Side-chain replacements in a minibinder against a NUDIX hydrolase

The target is a NUDIX hydrolase from Bifidobacterium catulorum.

Target sequence: MAKKQTQPTKFASLDTRDLPVVREYSAGGLIFDKDGRVAIIARHSRSGHLEWCLPKGHIEKGETPEQTAVREVHEETGILGEVITSIATIDYWFTGTAQRVHKLVHHYALRMIGGELTVEGDPDHEAEDAIWVDFDDLNDVLSYPNERRIAWLYARKHRK

Starting binder sequence: MEKEFREIEKTLIVEVGGKPVELDVSVLASEDGDVELKHVITEDDSPELIEALKTEEFAKFIIDLALQ

Predicted structure:
Amino acid sequence: MAKKQTQPTKFASLDTRDLPVVREYSAGGLIFDKDGRVAIIARHSRSGHLEWCLPKGHIEKGETPEQTAVREVHEETGILGEVITSIATIDYWFTGTAQRVHKLVHHYALRMIGGELTVEGDPDHEAEDAIWVDFDDLNDVLSYPNERRIAWLYARKHRK
Amino acid sequence: MEKEFREIEKTLIVEVGGKPVELDVSVLASEDGDVELKHVITEDDSPELIEALKTEEFAKFIIDLALQ
């Protein structure tokens, strides 16, 4: 067997230990209307492409992740929702040129109880559009594999 | 850009807060020994797990376990 030269020392290397860490704790998820459609938003990726993703945003001081999910869904989609259940948490790490980024995102299923679809309520102006998508089409429309996995996990527990 | 990473995906069972939890893990590894944790996905939302996920010690633990 070939010896590996891939010691964990390189992950904790001095190069990455000197970079500042940006920590982003967020919540969001699948917001369902009464017909089983899910609202998703469009934003630009780091590479500049327009990508479709789930609404989510930073947890503010004093908020629970559930409260954040409700607030961010409302801000980014205009839809007022209430949390039905937790789906999953995704923890990301990546290293950029000037900083390391650690994102932790709680994902919930929410049901619509009011509002109308709009992106004008987003204070950060990150969402450029919002649309309703049938749940069964999410796998074809969502740009990020991990968000497609969130939809799959929900379907596994709540659909057959 | 010139460095190539291979993605290693594993499902790990680890004990956190006295309970087994299932983690879906993706690690990026290069031929020259660079390793990065890409993501961890879990359906468990216990406070003990969430706090562990926030630490670099847990990230290192997960990477080491995934590379075994």

All structures and outcomes described here come from model predictions, and none has been measured experimentally.

Trial 1 makes the replacements E43→L + A59→I in the starting binder. E43, in a loop, rests against target L153 and forms a salt bridge with target R156, while A59, in the second helix, grazes target W93. The mutant looks like a large step backward in predicted binding. The model cannot place it reliably on the target. The lost charge pair or the added bulk near W93 could be responsible, but the two cannot be separated.

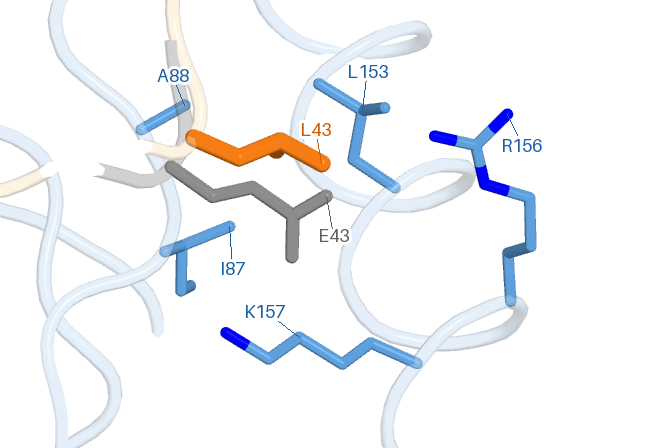
E43→L near target L153, R156 and K157, with the old side chain in gray, the new one in orange and target residues in blue. Dashes in these pictures mark polar contacts in a single prediction; the text goes by what most predictions agree on, which may be fewer bonds.

Trial 2 tests L53→M in the binder's first helix, where leucine lies against target D91 and L104 and hydrogen-bonds with H102 through the backbone. The predicted binding outlook is positive. Methionine keeps the D91 contact and the backbone bond but leaves L104. An unbranched, flexible chain may fit more easily beside D91, although no new contact explains the gain. This design becomes the current lead.

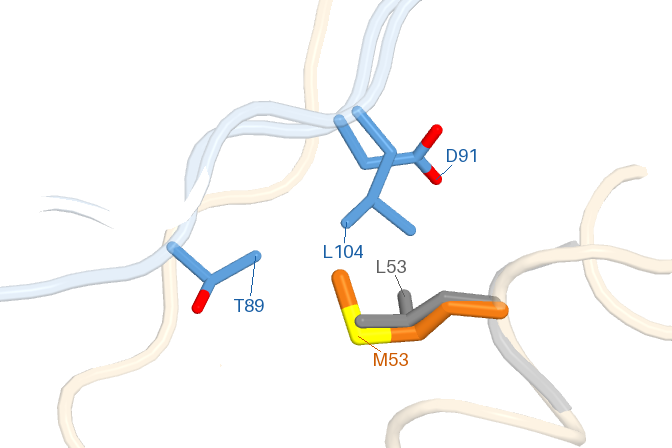
L53→M with target T89, D91 and L104.

Trial 3 tests I41→M in the binder's third strand, which pairs with the target strand running from T89 to W93. The isoleucine sits against target I90. Applied to the current lead, the replacement is predicted to disfavor binding. Methionine keeps I90 and also reaches target R149 and L153, and binder E43 gains contact with L153. These additions do not account for the decline, which may reflect the loss of a beta-branched residue well suited to a strand.

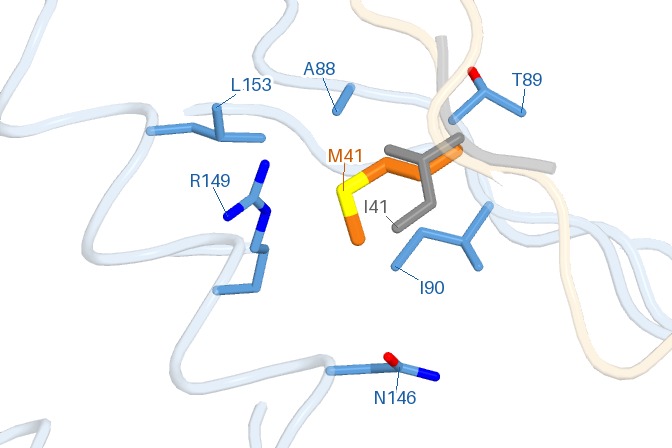
I41→M with target I90, R149 and L153.

Trial 4 reverses a charge with E36→K, at a third-strand position that has no persistent contact with the target. In summary, the prediction is a setback. Lysine makes no lasting contact either, so the contacts offer no explanation.

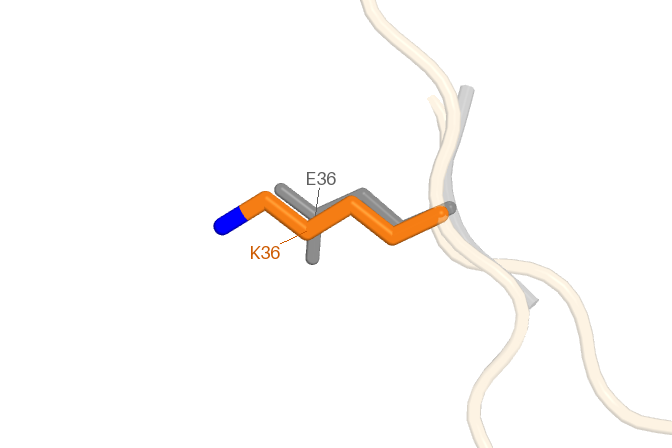
E36→K, with no target residue close enough to be drawn.

Trial 5 tests T42→Q, also in the third strand, where the threonine backbone hydrogen-bonds to that of target T89. With this replacement, the modelled association deteriorates sharply. No dependable bound arrangement emerges. Glutamine could in principle form the same backbone bond, so the short, branched threonine probably helps hold the strand in shape for pairing.

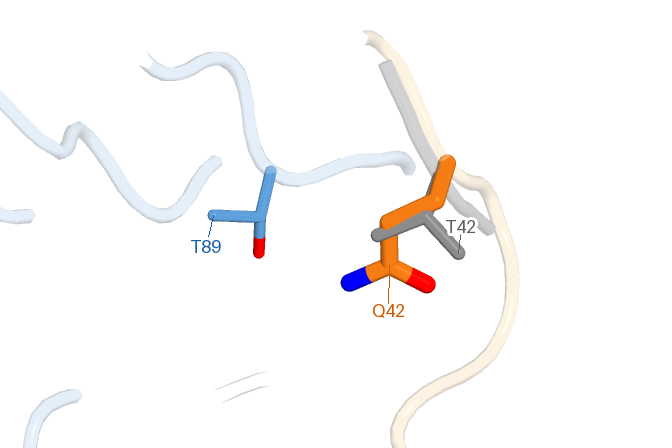
T42→Q with target T89.

Trial 6 tests I41→R, again replacing the binder isoleucine that lies against target I90. The mutant looks much weaker in the prediction. Its position on the target is uncertain. Like methionine, arginine lacks beta branching, and it would also bring a positive charge to a hydrophobic contact near target R149.

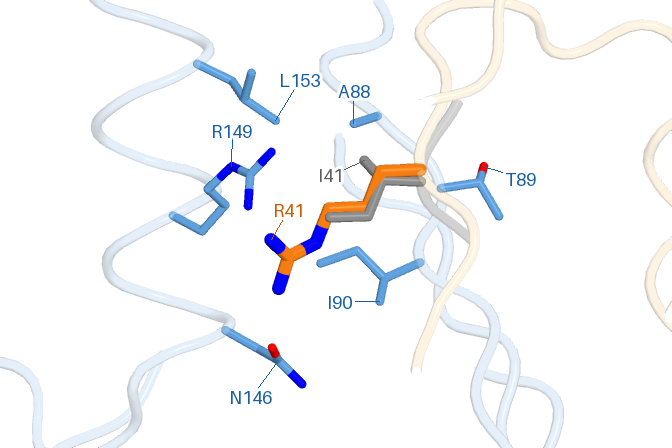
I41→R laid onto the earlier pose, with target I90, R149 and L153.

Trial 7 tests E56→T in the binder's second helix. The glutamate leans against target W93 and forms a salt bridge with R100. The computed outlook for binding is negative. The binder shifts, and threonine only brushes target R23 and W93. It is probably too short to cover this surface, and it cannot supply the charge pair.

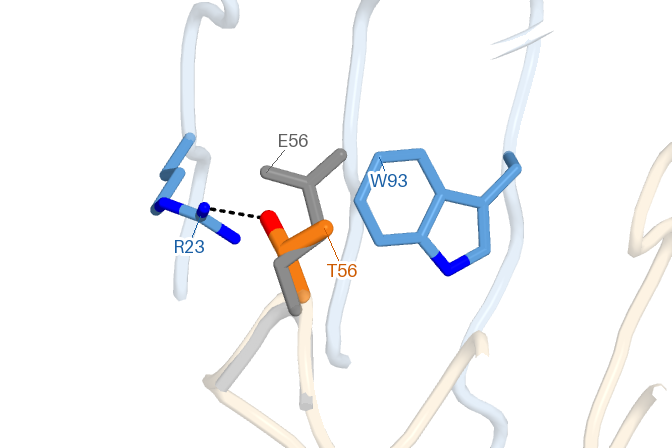
E56→T with target R23 and W93.

Trial 8 tests E15→W in the binder's first strand. In the current lead, E15 makes backbone hydrogen bonds with target T9 and F11 and touches K10. The replacement is expected to disfavor binding. Tryptophan finds no stable partner, and the binder moves. Binder D64 and Q68 pick up target T9 and T6, respectively, but binder E43 loses a salt bridge to K157 and M53 loses its bond to H102. The bulky ring may disturb pairing with the target's N-terminal loop.

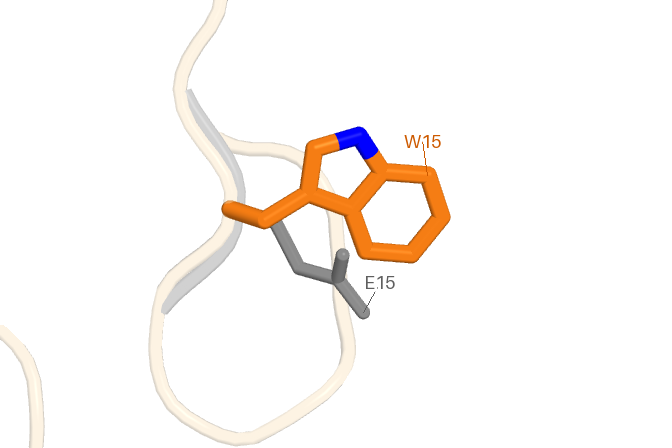
E15→W, with no target residue close enough to be drawn.

Trial 9 tests I50→F in the binder's first helix, where isoleucine nestles against target T89 and H106. The predicted result is a major setback. The model finds no convincing placement for the binder, suggesting that a rigid aromatic ring does not fit the space between this helix and the target sheet.

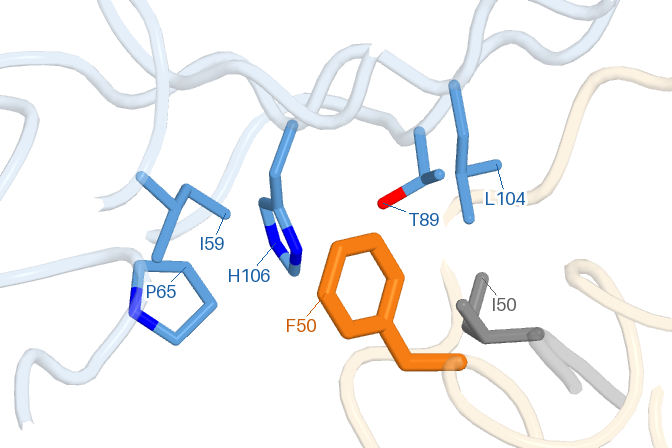
I50→F with target T89, L104 and H106.

Trial 10 tests K54→Q in the same helix, where lysine lies along target Y25. The computed association deteriorates. Glutamine still touches Y25, so the contacts leave the result unexplained. Lysine's longer chain or positive charge may suit the aromatic ring better.

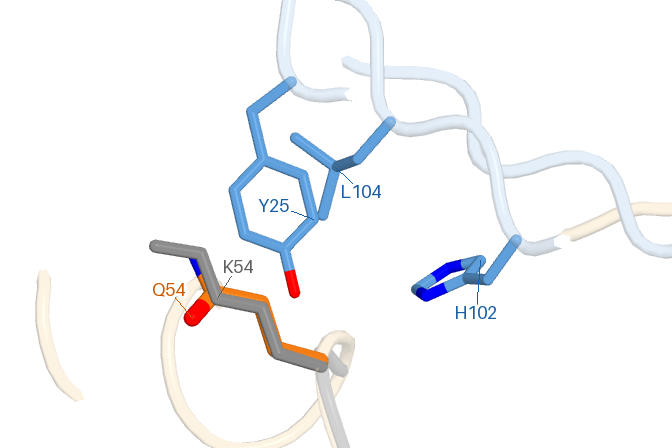
K54→Q with target Y25, H102 and L104.

Trial 11 tests M53→R, replacing the binder methionine that touches target D91 and bonds with H102 through the backbone. The mutant looks like an improvement in predicted binding. Arginine stays against D91, forms a salt bridge with it, and hydrogen-bonds to the side chain and backbone of target T89. Elsewhere, binder E56 gains a salt bridge to target R23 and leaves W93, while binder E43 loses its bridge to K157. The likely reason for the gain is that arginine satisfies polar groups that leucine and methionine could only cover. This design becomes the current lead.

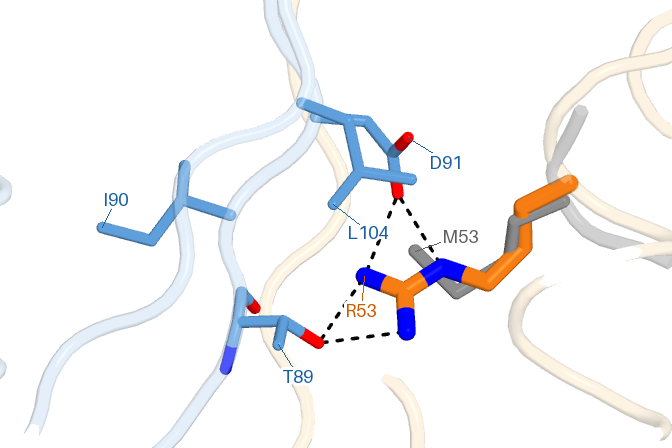
M53→R with target T89, D91 and L104.

Trial 12 combines K38→L + E56→M. Binder K38, in the third strand, pairs its backbone with target W93, and binder E56 forms salt bridges with target R23 and R100. The predicted binding outlook is favorable. Leucine keeps the backbone bond and adds side-chain contact with W93, while methionine settles among target F11, L14, W93 and R100. As the binder shifts, its L37 moves from target W93 to F94, H39 gains Y92, R53 gains a backbone bond with W93, and V40 loses side-chain contact with D91. Hydrophobic burial around W93 plausibly outweighs the lost salt bridges, though neither replacement can be credited alone. Both are carried forward in the current lead.

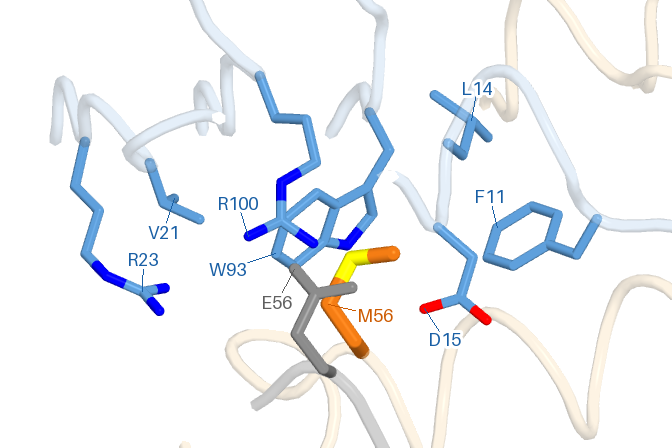
E56→M with target F11, L14, R23, W93 and R100.

Trial 13 tests I41→G, removing the binder side chain that meets target I90. Applied to the current lead, it strongly disfavors predicted binding. The model yields no trustworthy complex. Glycine would leave I90 uncovered and loosen the strand, and together with the methionine and arginine results this points to a need for a compact, branched hydrophobe.

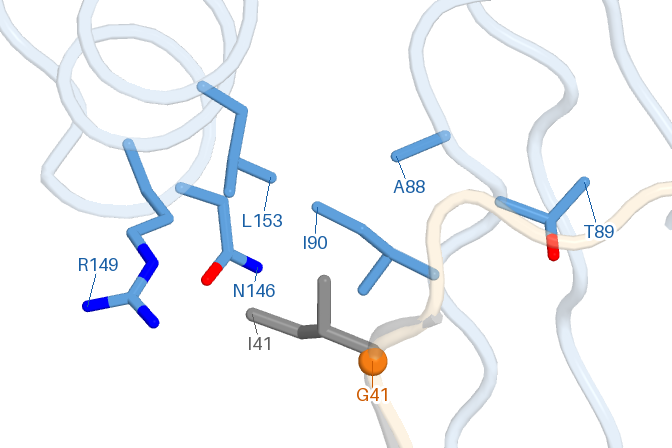
I41→G laid onto the earlier pose, with target I90, R149 and L153.

Trial 14 combines V35→T + D64→Q. Binder V35, in a loop, touches target F11, and binder D64, in the second helix, hydrogen-bonds to target T9. The prediction amounts to a large setback. Neither new residue holds a contact, and the binder moves. Its H39 gains contact with target N146, but L37 leaves F94 and L38 loses both its backbone bond and its side-chain contact with W93. A weaker hold on the target's N-terminal loop may unsettle the strand pairing, with each replacement's share unknown.

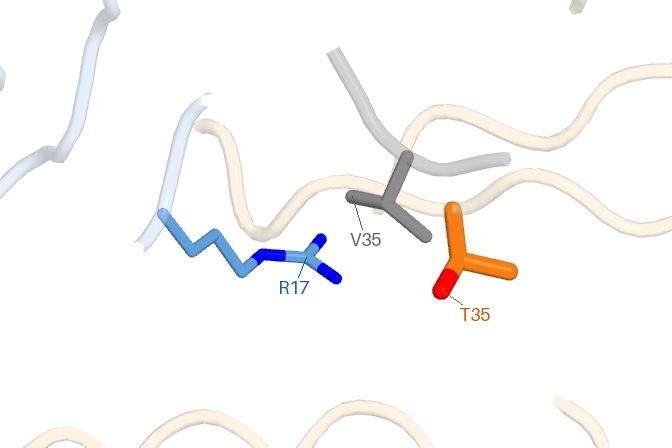
V35→T with target R17.

Trial 15 combines D45→S + R53→M. Binder D45, in a loop, rests against target S86, while binder R53 engages T89 and D91 and has backbone bonds with W93 and H102. The modelled association deteriorates greatly. Serine only skims S86, and methionine retains just the D91 contact and the H102 bond. In the shifted complex, binder L37 trades target F94 for W93 and F61 reaches F11, while L38 loses side-chain contact with W93 and H39 its bond to N146. Losing arginine's polar network is a plausible cause, but this trial does not isolate it.

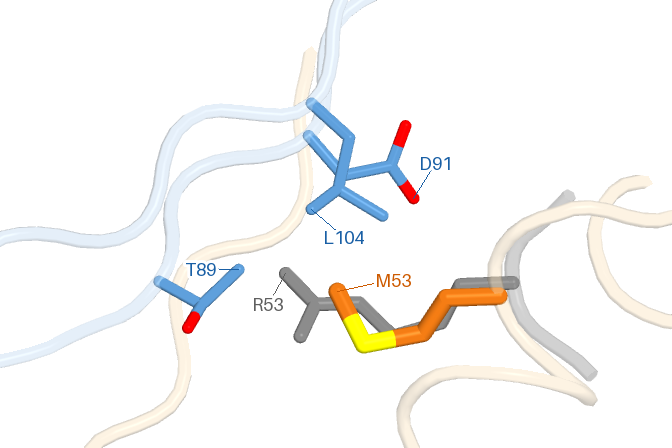
R53→M with target T89, D91 and L104.

Trial 16 tests T42→M at the binder position whose backbone pairs with target T89. The mutant looks like a large step backward in the model. The backbone bond survives, but the binder shifts. Its R53 loses the hydrogen bonds to T89 and W93 and now merely rests against T89, although its E43 regains the bridge to K157. As with glutamine, a longer, unbranched chain seems unsuitable, perhaps because it also crowds R53.

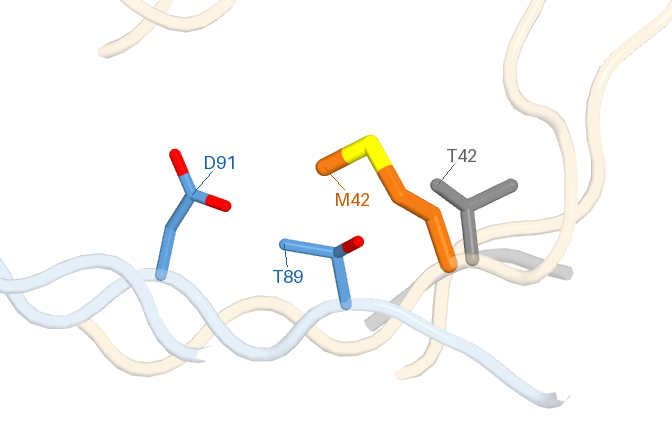
T42→M with target T89 and D91.

Trial 17 tests M56→F, replacing the binder methionine lodged among target F11, L14, W93 and R100. The predicted outlook is strongly negative. Phenylalanine keeps W93 and R100 but misses F11 and L14, and binder K54 loses contact with target H102. Hydrophobicity alone appears insufficient, and the site probably needs reach and flexibility, which threonine also lacks.

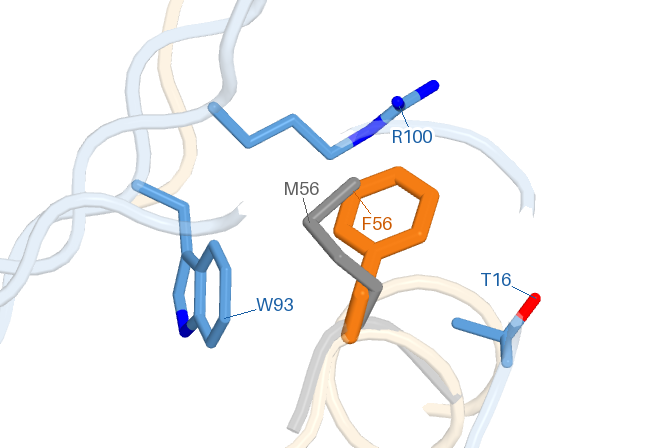
M56→F with target T16, W93 and R100.

Trial 18 tests R53→M alone, removing the binder arginine that bonds with target T89, D91, W93 and H102. The replacement is predicted to disfavor binding heavily. Methionine again keeps only the D91 contact and the H102 bond. The binder shifts, its L37 returns from target F94 to W93, and its L38 and I63 lose side-chain contact with W93 and F11, respectively. This replacement is therefore sufficient for a loss like that in trial 15, and arginine's polar bonds probably help position the whole binder.

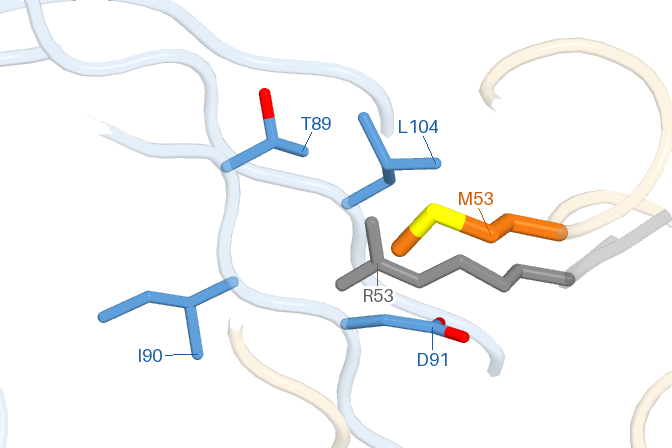
R53→M with target T89, I90, D91 and L104.

Trial 19 combines R53→Y + I63→V. Binder R53 holds target T89 and D91, and binder I63, in the second helix, touches target F11. In summary, the prediction is a severe setback. No credible binding arrangement is found. Tyrosine cannot form the D91 salt bridge, which fits the methionine results, but the shorter valine may also contribute.

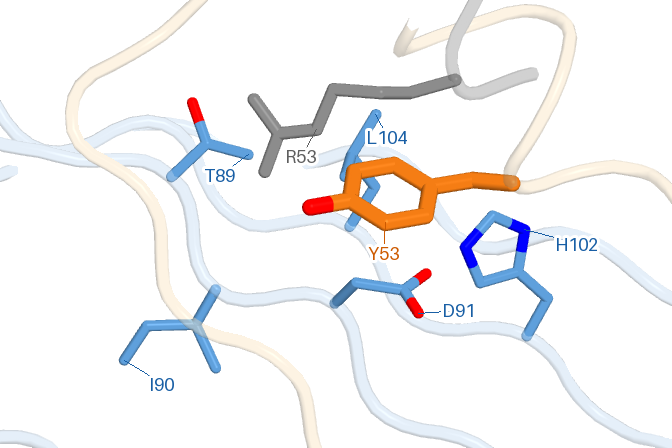
R53→Y with target T89, D91, H102 and L104.

The best design overall is that of trial 12, which differs from the start by K38→L + L53→R + E56→M. It is predicted to bind far better than the starting design, and its interface is modelled with confidence.

Final binder sequence: MEKEFREIEKTLIVEVGGKPVELDVSVLASEDGDVELLHVITEDDSPELIEARKTMEFAKFIIDLALQ

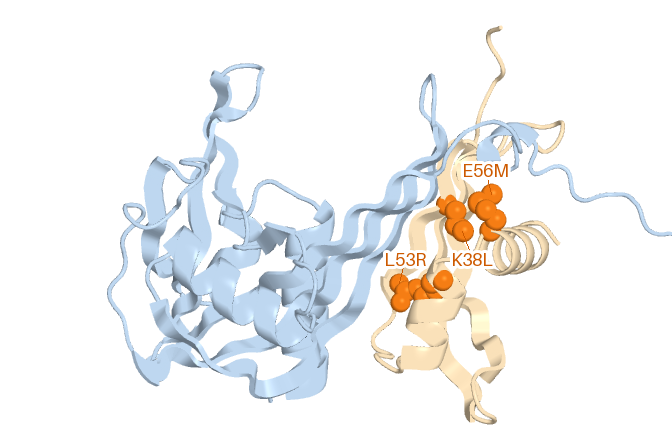
The final complex, with the target in pale blue, the binder in pale orange and the side chains that differ from the start as orange spheres.

For this target, the predictions favor a binder strand that pairs through positions 38, 40 and 42 with target W93, D91 and T89. Beta-branched residues suit this strand, with binder I41 against target I90 and threonine at 42. From the binder's first helix, the model prefers a compact aliphatic residue at 50 against target T89 and H106, arginine at 53 to engage D91 and T89, and lysine at 54 beside Y25. The target patch formed by W93, F11 and L14 is best served by binder L38 together with a flexible methionine at 56, supported by V35 and I63 against F11. Binder D24 and E43 complement target R149 and R156, though neither was tested alone.

The predictions argue against long chains at binder positions 41 and 42, glycine at 41, phenylalanine at 50 or 56, threonine at 56, tryptophan at 15, lysine at 36 and removal of the arginine at 53. Additional contacts do not by themselves improve predicted binding, and the favored side chains are those that match the local shape and charge while preserving the strand pairing.